Side-chain swaps in a nanobody designed against a DUF86 domain-containing protein

The starting design is a 126-residue nanobody that sets all three CDR loops against a mostly helical face of a DUF86 domain-containing protein from Gammaproteobacteria. Nothing here rests on binding measurements; every structure and outcome is a prediction.

Target: MAETHPGTAYLDALDNHLNECQTDIEILRDILKQRPWSRLEQHAAERTLQVLIESCIGVAKHWARQETGHTSSEAMAAFQRLMDKGVIDANTPWRKIIGLRNVLVHDYLEVDNEIVRDVIEQDHYQELLSFARDAMLALRQLSSTPP

Starting design: QVQLVESGGGLVQAGGSLRLSCAASGRTSRVFEVGWFRQAPGKEREIVGAIRRRSGSTYYADSVRGRVTISRDYAQNTVYLQMNSLKPEDTAVYYCAAARWFTLELGVPPEEYDYWGQGTQVTVSS

In silico complex, binder last:
Amino acid sequence: MAETHPGTAYLDALDNHLNECQTDIEILRDILKQRPWSRLEQHAAERTLQVLIESCIGVAKHWARQETGHTSSEAMAAFQRLMDKGVIDANTPWRKIIGLRNVLVHDYLEVDNEIVRDVIEQDHYQELLSFARDAMLALRQLSSTPP
Amino acid sequence: QVQLVESGGGLVQAGGSLRLSCAASGRTSRVFEVGWFRQAPGKEREIVGAIRRRSGSTYYADSVRGRVTISRDYAQNTVYLQMNSLKPEDTAVYYCAAARWFTLELGVPPEEYDYWGQGTQVTVSS
């Protein structure tokens, strides 16, 4: 039988990706306790944050389709559908986060380092990880079966 | 989480100057940006200007161009609004507000700010 949802390979790849992003971000955060980032560390922070946000957008589209039956072509529509269903709250500012991804992709040479530093230093990235993991768990369904 | 208290409002003659203060307490290390807003009777709340906590970068609305300065005392967790050459149309309740999350640009709408003070009245007599 064909599956109608994201397959296990996708979810396993996403899980590994999130773990790698978290490890890298936490190393970058810990550096800031001692010194400013080097140029290479700044680029690593920007890229890691970009791909983390893109992972959130991708899994949000899958989760919104599972919850509503509707395909979301725009990133914000996916998050809005999830909020309208009450499966996520409105406290995380997804419009701002999507806006940041757009800057990171299109104007990466003009990225405001103050913003990237703030997301990592103030632990805002944890809200992104928490969302992506909640989405992943909801999409696995079989992994949450009680004994 | 963050509490904001404005002070320094009052009555001033046209052409005069006034300095407002916004004292922040609580988890102030999480504040990204502080904005100053004002609301005249019968009008919508409008931005006066903003300052980034860490960098000190500032924004000023066109309606106050050249007449206001926003500064900060980082150690005291206080932001100031210096207003000069005051006009009767500057009469309003002035609010400070703080954003926990970043703003992509300066001069953002009030919906982007998470914490608000109670306001301080500024009245400019003709």
């Amino acid at each position: 039988m064909a599956e109608t949802h994201p397959g296990t390979a996708y979810l396993d790849a996403l899980d590994n990706h999130l773990n790698e992003c978290q490890t890298d971000i936490e190393i970058l955060r810990d550096i800031l306790k001692q010194r400013p980032w080097s140029r290479l560390e700044q680029h690593a922070a920007e890229r890691t944050l970009q791909v983390l946000i893109e992972s959130c957008i991708g899994v949000a589209k899958h989760w919104a389709r599972q919850e509503t039956g509707h395909t979301s072509s725009e990133a914000m529509a996916a998050f809005q559908r999830l909020m309208d269903k009450g499966v996520i709250d409105a406290n995380t500012p997804w419009r701002k986060i999507i806006g940041l991804r757009n800057v990171l992709v299109h104007d990466y040479l003009e990225v405001d380092n103050e913003i990237v530093r703030d997301v990592i230093e103030q632990d805002h990235y944890q809200e992104l990880l928490s969302f992506a993991r909640d989405a992943m768990l909801a999409l696995r369904q079989l992994s949450s079966t009680p004994p | 989480q963050v509490q904001l208290v404005e002070s320094g409002g009052g009555l001033v003659q046209a052409g005069g100057s006034l300095r407002l203060s916004c004292a922040a307490s609580g988890r102030t290390s999480r504040v990204f940006e502080v904005g100053w807003f004002r609301q005249a009777p019968g009008k919508e709340r409008e931005i006066v200007g903003a300052i980034r906590r860490r960098s000190g970068s500032t924004y000023y609305a066109d309606s106050v161009r050249g007449r206001v300065t926003i500064s900060r005392d980082y150690a005291q967790n206080t932001v100031y609004l210096q207003m000069n050459s005051l006009k009767p149309e500057d009469t309003a309740v002035y609010y400070c507000a703080a954003a926990r999350w970043f703003t992509l640009e300066l001069g953002v709408p009030p919906e982007e700010y998470d914490y608000w003070g109670q306001g301080t009245q500024v009245t400019v007599s003709s």

Numbering is sequential along each chain, not by an antibody scheme. In CDR3, Trp101, Phe102 and Leu104 cover a largely nonpolar target surface that includes Pro93, Ile97, Leu100, Ile115 and Val119, while Arg100 and Glu112 pair with the target's Glu127 and Lys96. Phe32 of CDR1 rests against target Glu114, Ile115 and Asp118. In CDR2, Arg52 forms salt bridges to target Asp112 and Glu114, and Ser55 hydrogen-bonds to Glu114. Each step alters the parent, the best design so far, and swaps always refer to the binder.

Step 1, F32Y/R52Q, scores far below the parent. No reliable pose emerges. Tyrosine adds a hydroxyl to the ring beside target Ile115, and glutamine removes the charge facing target Asp112 and Glu114; either could be responsible.

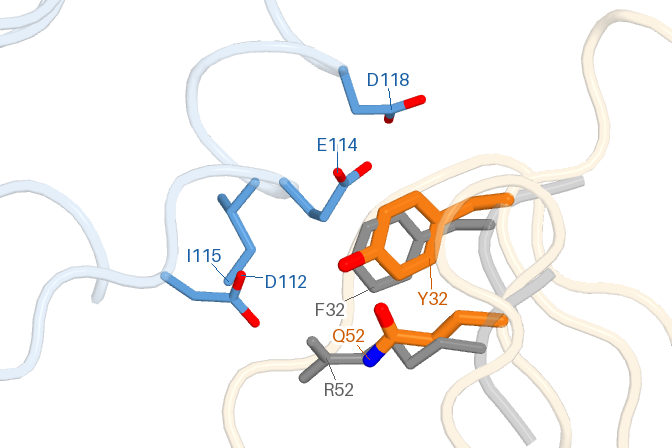
F32Y/R52Q near target Asp112, Glu114, Ile115 and Asp118, with old side chains gray, new ones orange and target residues blue. Each close-up shows one of several predicted models, with close polar atoms joined by dashes; the text follows the consensus of the predictions, so the two can differ.

Step 2 makes E33A/E112D, and predicted binding is improved. Binder position 33 has no stable target contact before or after. The shorter Asp112 keeps the backbone hydrogen bond to target Lys96 and lies against it without the former salt bridge, while Phe32 loses touch with Glu114. These contacts do not explain the gain. Both swaps are carried forward.

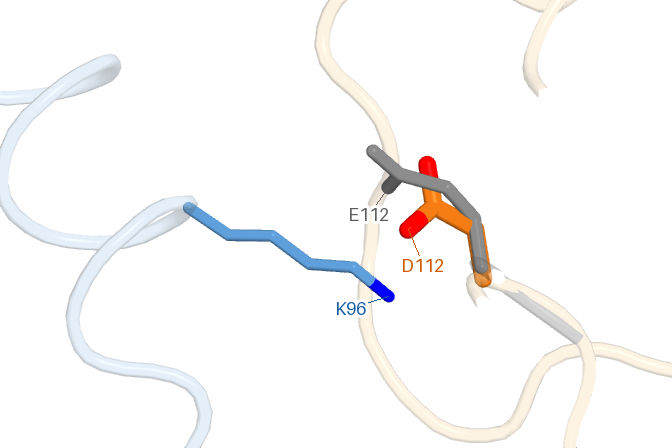
E112D beside target Lys96.

In step 3, S29G/R52M greatly reduces predicted binding. Gly29 in CDR1 only grazes target Gln122, where serine made a backbone hydrogen bond. Met52 still lies against target Glu114 but cannot form arginine's salt bridges, a plausible cost at an acidic patch, although the swaps are not separated.

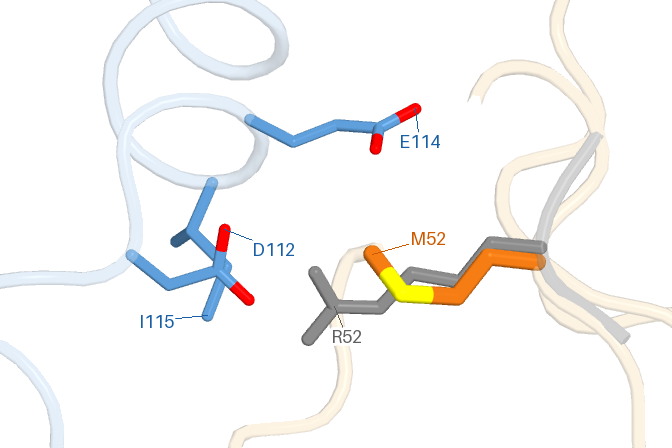
R52M with target Asp112, Glu114 and Ile115.

Step 4, F32Y/F102Y, falls well below the parent. The complex cannot be placed with confidence. Both phenylalanines touched target Ile115, and Phe102 also met Lys96, Leu100 and Val119, so added hydroxyls may be hard to accommodate on this greasy surface.

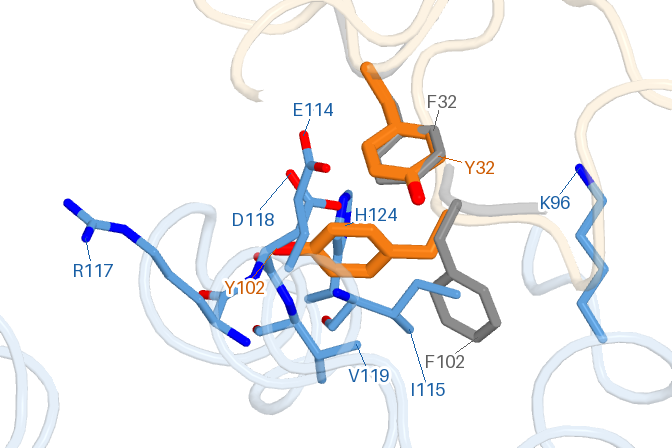
F32Y/F102Y laid onto the parent's pose, near target Lys96, Ile115, Asp118 and Val119.

With S29E/R100S, step 5 scores above the parent. Glu29 preserves the backbone hydrogen bond to target Gln122. Ser100 gives up arginine's salt bridge to Glu127 and makes a backbone hydrogen bond to His124, and Phe102 gains one to Lys96. A smaller residue may let CDR3 settle better, but neither swap can be credited alone. This design becomes the parent.

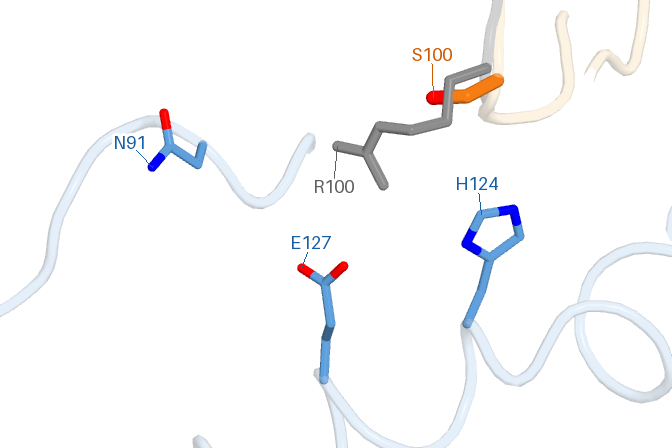
R100S with target Asn91, His124 and Glu127.

Step 6 introduces E105G, which improves predicted binding. Neither residue at this CDR3 position contacts the target steadily, though Phe32 regains its contact with Glu114. The effect is presumably indirect, perhaps through added backbone freedom or the removal of a charge. Gly105 is kept.

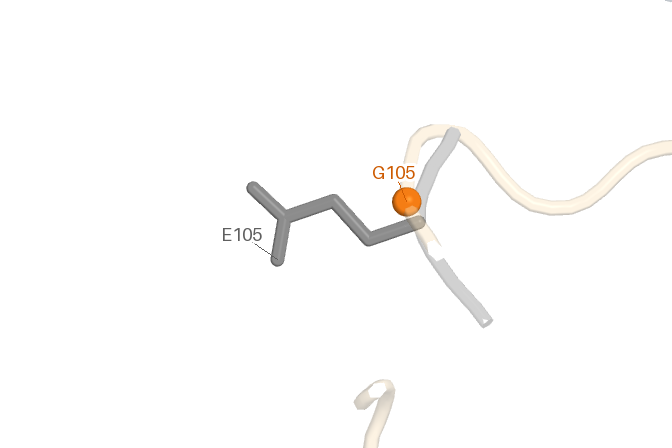
E105G, with no target residue close enough to be drawn.

For step 7, S55Q/W101F, predicted binding is sharply reduced. Gln55 scarcely reaches target Glu114, to which serine was hydrogen-bonded. Phe101 still meets Pro93, Ile97 and His124 and leans on Lys96, but lacks tryptophan's reach to Glu127 and Leu128. The backbone hydrogen bonds from positions 101 and 102 to Lys96 also disappear. Either site could account for the drop.

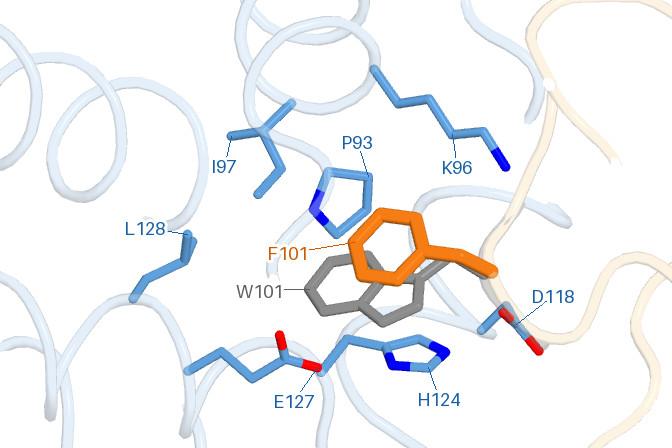
W101F among target Pro93, Lys96, Ile97, His124, Glu127 and Leu128.

Step 8, F102L, scores far below the parent. No dependable pose is found. Phe102 sat among target Lys96, Leu100, Ile115 and Val119, with backbone hydrogen bonds to Lys96 and Asp118. Leucine is also nonpolar, so the site seems to need the size and flat shape of the ring.

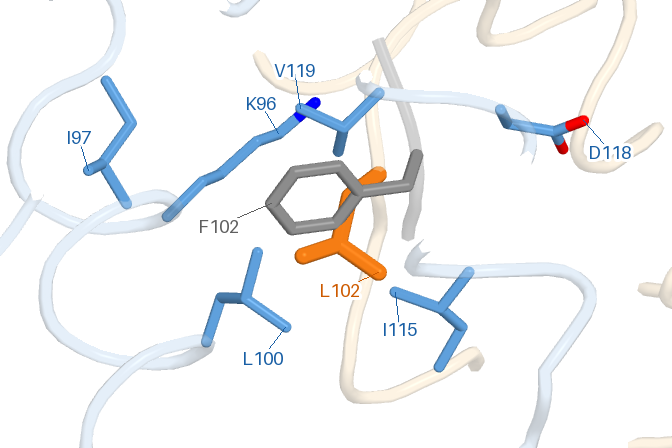
F102L with target Lys96, Leu100, Ile115, Asp118 and Val119.

T103F, in step 9, brings a large reduction in predicted binding. Thr103 only brushed target Lys96 and Ile115, yet with phenylalanine the placement becomes uncertain. A bulky ring may crowd the interface or distort CDR3.

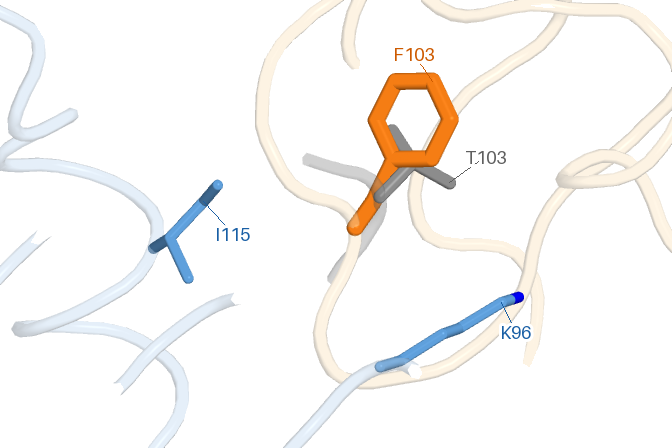
T103F beside target Lys96 and Ile115.

Step 10 tries R52W and lands far below the parent. Trp52 makes no lasting target contact, so the salt bridges to target Asp112 and Glu114 are gone. Ser55 and Phe32 also lose Glu114, which pairs with binder Arg54 instead. Together with the glutamine and methionine variants, this suggests that position 52 needs a long, positive side chain.

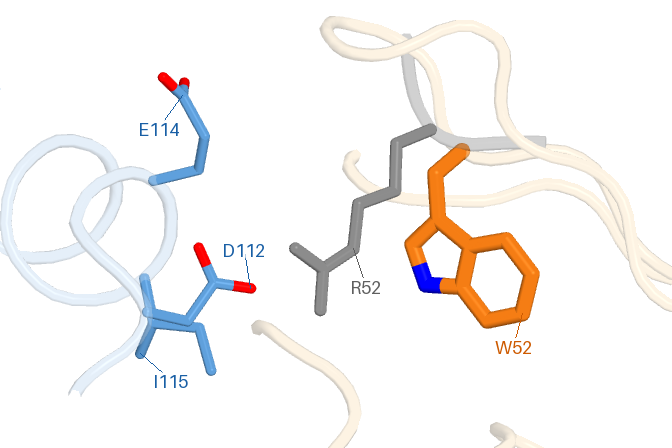
R52W near target Asp112, Glu114 and Ile115.

After step 11, E29S/D112Q, predicted binding is essentially unchanged. Ser29 makes only faint contact with target Gln122. Gln112 loses the salt bridge that the parent's aspartate now makes with target Arg95, but stays against Lys96 and keeps the backbone hydrogen bond. Neither acidic side chain appears essential. The parent is retained.

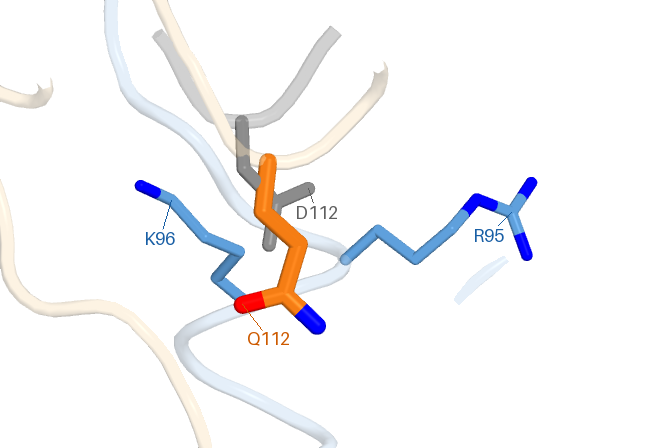
D112Q with target Arg95 and Lys96.

Step 12, F32I/F102Y, scores much lower than the parent. The pose is again unresolved. Isoleucine removes the ring that lay along target Glu114, Ile115 and Asp118, and tyrosine puts a hydroxyl into the nonpolar site of Phe102. As in step 4, their effects cannot be told apart.

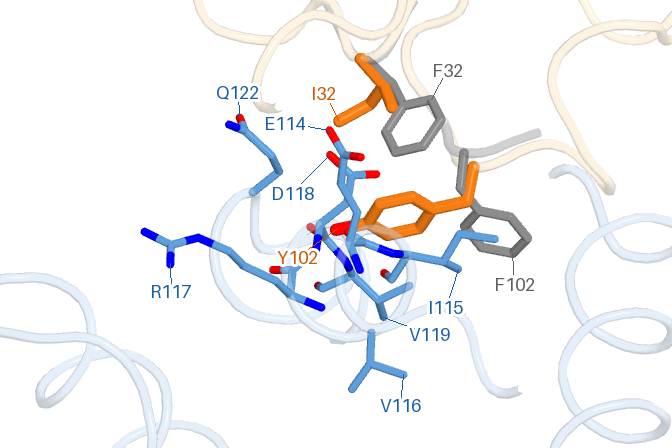
F32I/F102Y laid onto the parent's pose, near target Glu114, Ile115, Asp118 and Val119.

In step 13, S100R/F102L reduces predicted binding severely. Arg100 recovers the salt bridge to target Glu127 and bonds to the backbone of Asn91, but Leu102 hardly meets Lys96 and Ile115. Binder Leu104 also leaves target Leu100, and other contacts rearrange. The new polar links evidently fail to replace the lost packing, and step 8 shows that F102L could suffice for the drop.

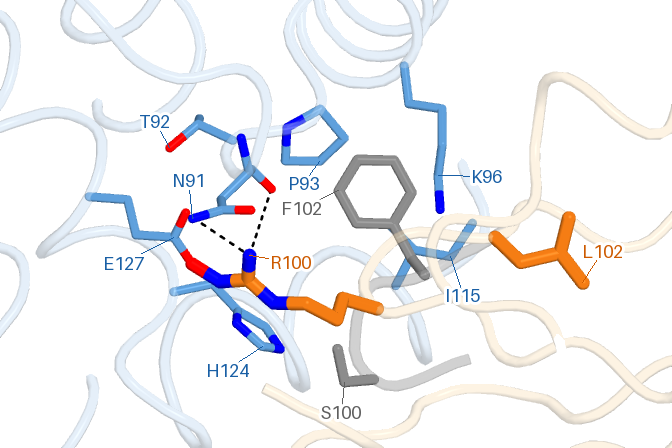
S100R/F102L with target Asn91, Lys96, Ile115, His124 and Glu127.

Step 14 makes W101Y, and the design scores far below the parent. Tyr101 hydrogen-bonds to target Glu127 and still touches Pro93 and His124, but loses Ile97, Leu128 and the backbone bond to Lys96. The pose shifts, and binder Glu29 and Arg30 release target Gln122, which Arg54 takes up. The broad indole probably seats the loop in a way that a single ring cannot.

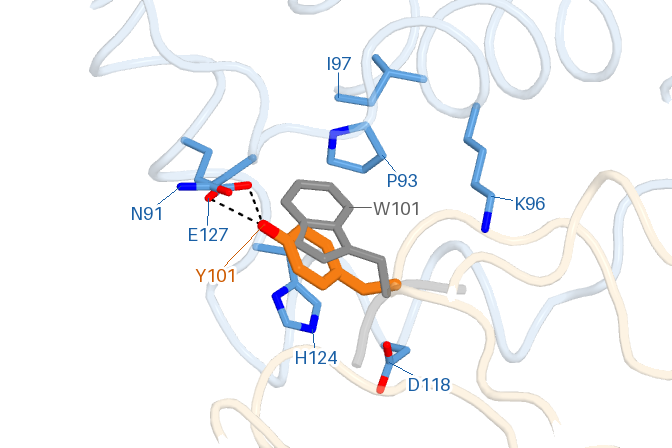
W101Y among target Pro93, Lys96, Ile97, His124 and Glu127.

Predicted binding is strongly reduced by F102L/L104F in step 15. Phe104 extends leucine's contacts with target Gly99 and Leu100 to Lys96, Val103 and Ile115. Leu102 stays on the surface but loses Val119 and the backbone bond to Asp118. A ring at 104 apparently does not replace the one at 102; its effect alone is untested.

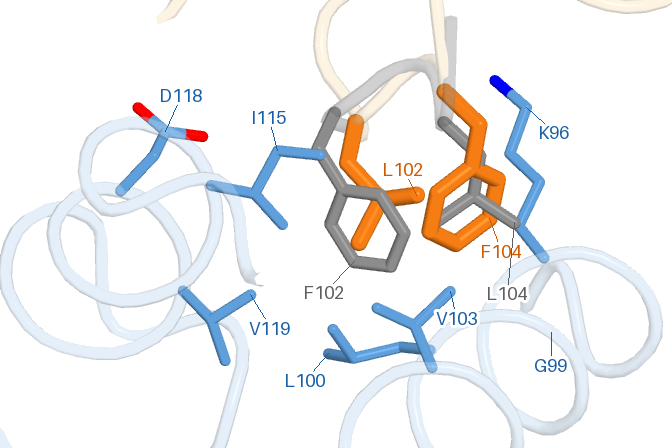
F102L/L104F with target Lys96, Gly99, Leu100, Val103, Ile115 and Val119.

Step 16, D112G, scores about level with the parent. Glycine gives up the salt bridge to target Arg95 and the packing against Lys96, leaving the backbone hydrogen bond to Lys96. This position seems to act mainly through its backbone. The parent keeps its aspartate.

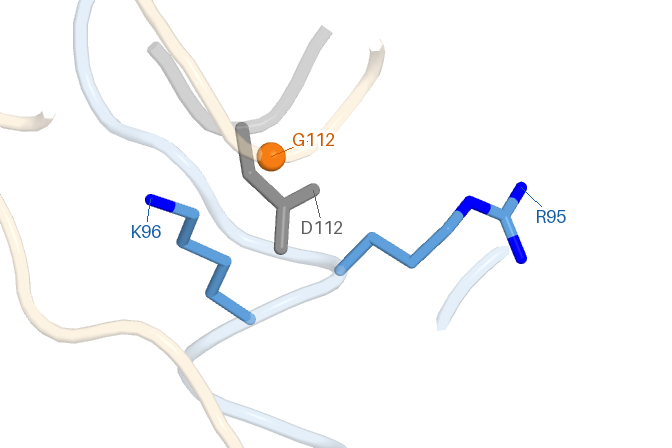
D112G beside target Arg95 and Lys96.

With R53N/W101T in step 17, predicted binding is greatly reduced. No trustworthy pose results. Arg53 in CDR2 only skimmed target Gln122, whereas Trp101 spanned the surface from Pro93 to Leu128. The small threonine is the likelier cause, though it is not isolated.

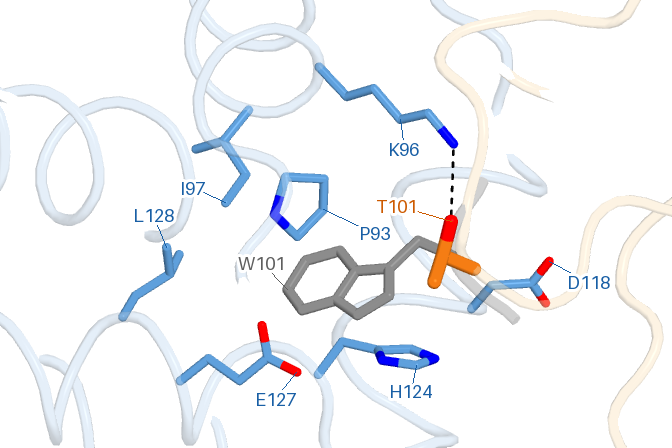
W101T with target Pro93, Ile97, His124, Glu127 and Leu128.

Step 18, W101I/D112Q, scores far below the parent. The binder finds no well-defined position. Since glutamine at binder position 112 was tolerated in step 11, the loss probably comes from isoleucine, which is nonpolar but too compact to cover the tryptophan's site.

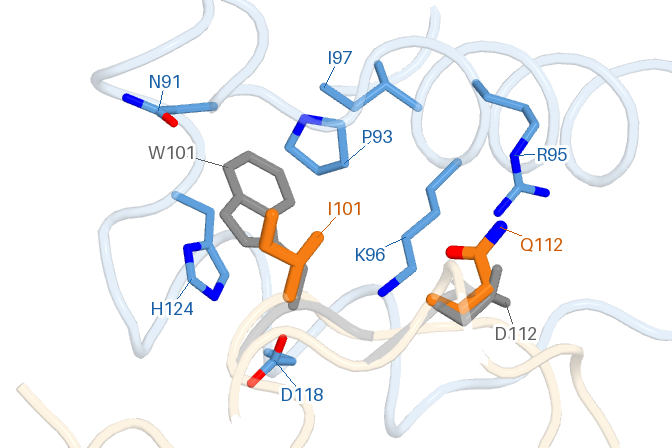
W101I/D112Q laid onto the parent's pose, near target Pro93, Arg95, Lys96, Ile97 and His124.

The best design overall is that of step 6, carrying S29E/E33A/R100S/E105G/E112D. It scores far above the starting design, and its interface is predicted with confidence.

Final design: QVQLVESGGGLVQAGGSLRLSCAASGRTERVFAVGWFRQAPGKEREIVGAIRRRSGSTYYADSVRGRVTISRDYAQNTVYLQMNSLKPEDTAVYYCAAASWFTLGLGVPPEDYDYWGQGTQVTVSS

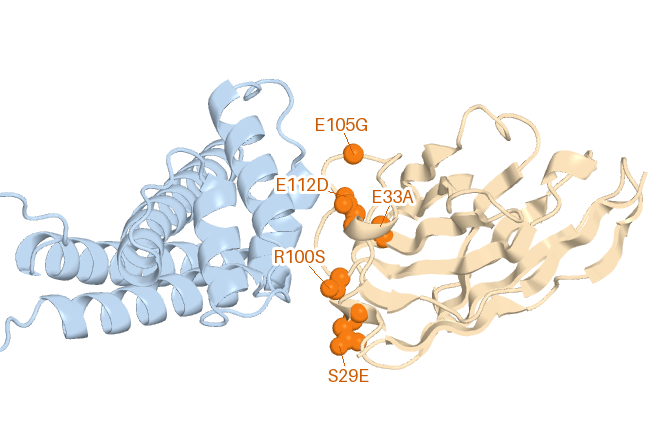
The final complex, with the target pale blue, the binder pale orange and side chains that differ from the start as orange spheres.

Against this target, the predictions favor an interface carried by two CDR3 aromatics and a CDR2 arginine. Binder position 101 calls for tryptophan, broad enough to cover target Pro93, Ile97, His124 and Leu128. Position 102 calls for phenylalanine among target Lys96, Leu100, Ile115 and Val119, and position 52 for arginine facing target Asp112 and Glu114. Binder Phe32, Ser55 and Leu104 support these contacts and are sensibly kept, although none was varied alone.

The predicted gains come from around this core: glycine at 105, and serine at 100 and alanine at 33, the last two only alongside other swaps. Binder positions 29 and 112 appear tolerant. The predictions argue against shrinking either CDR3 aromatic, putting tyrosine in their place, adding bulk at 103 or removing the charge at 52.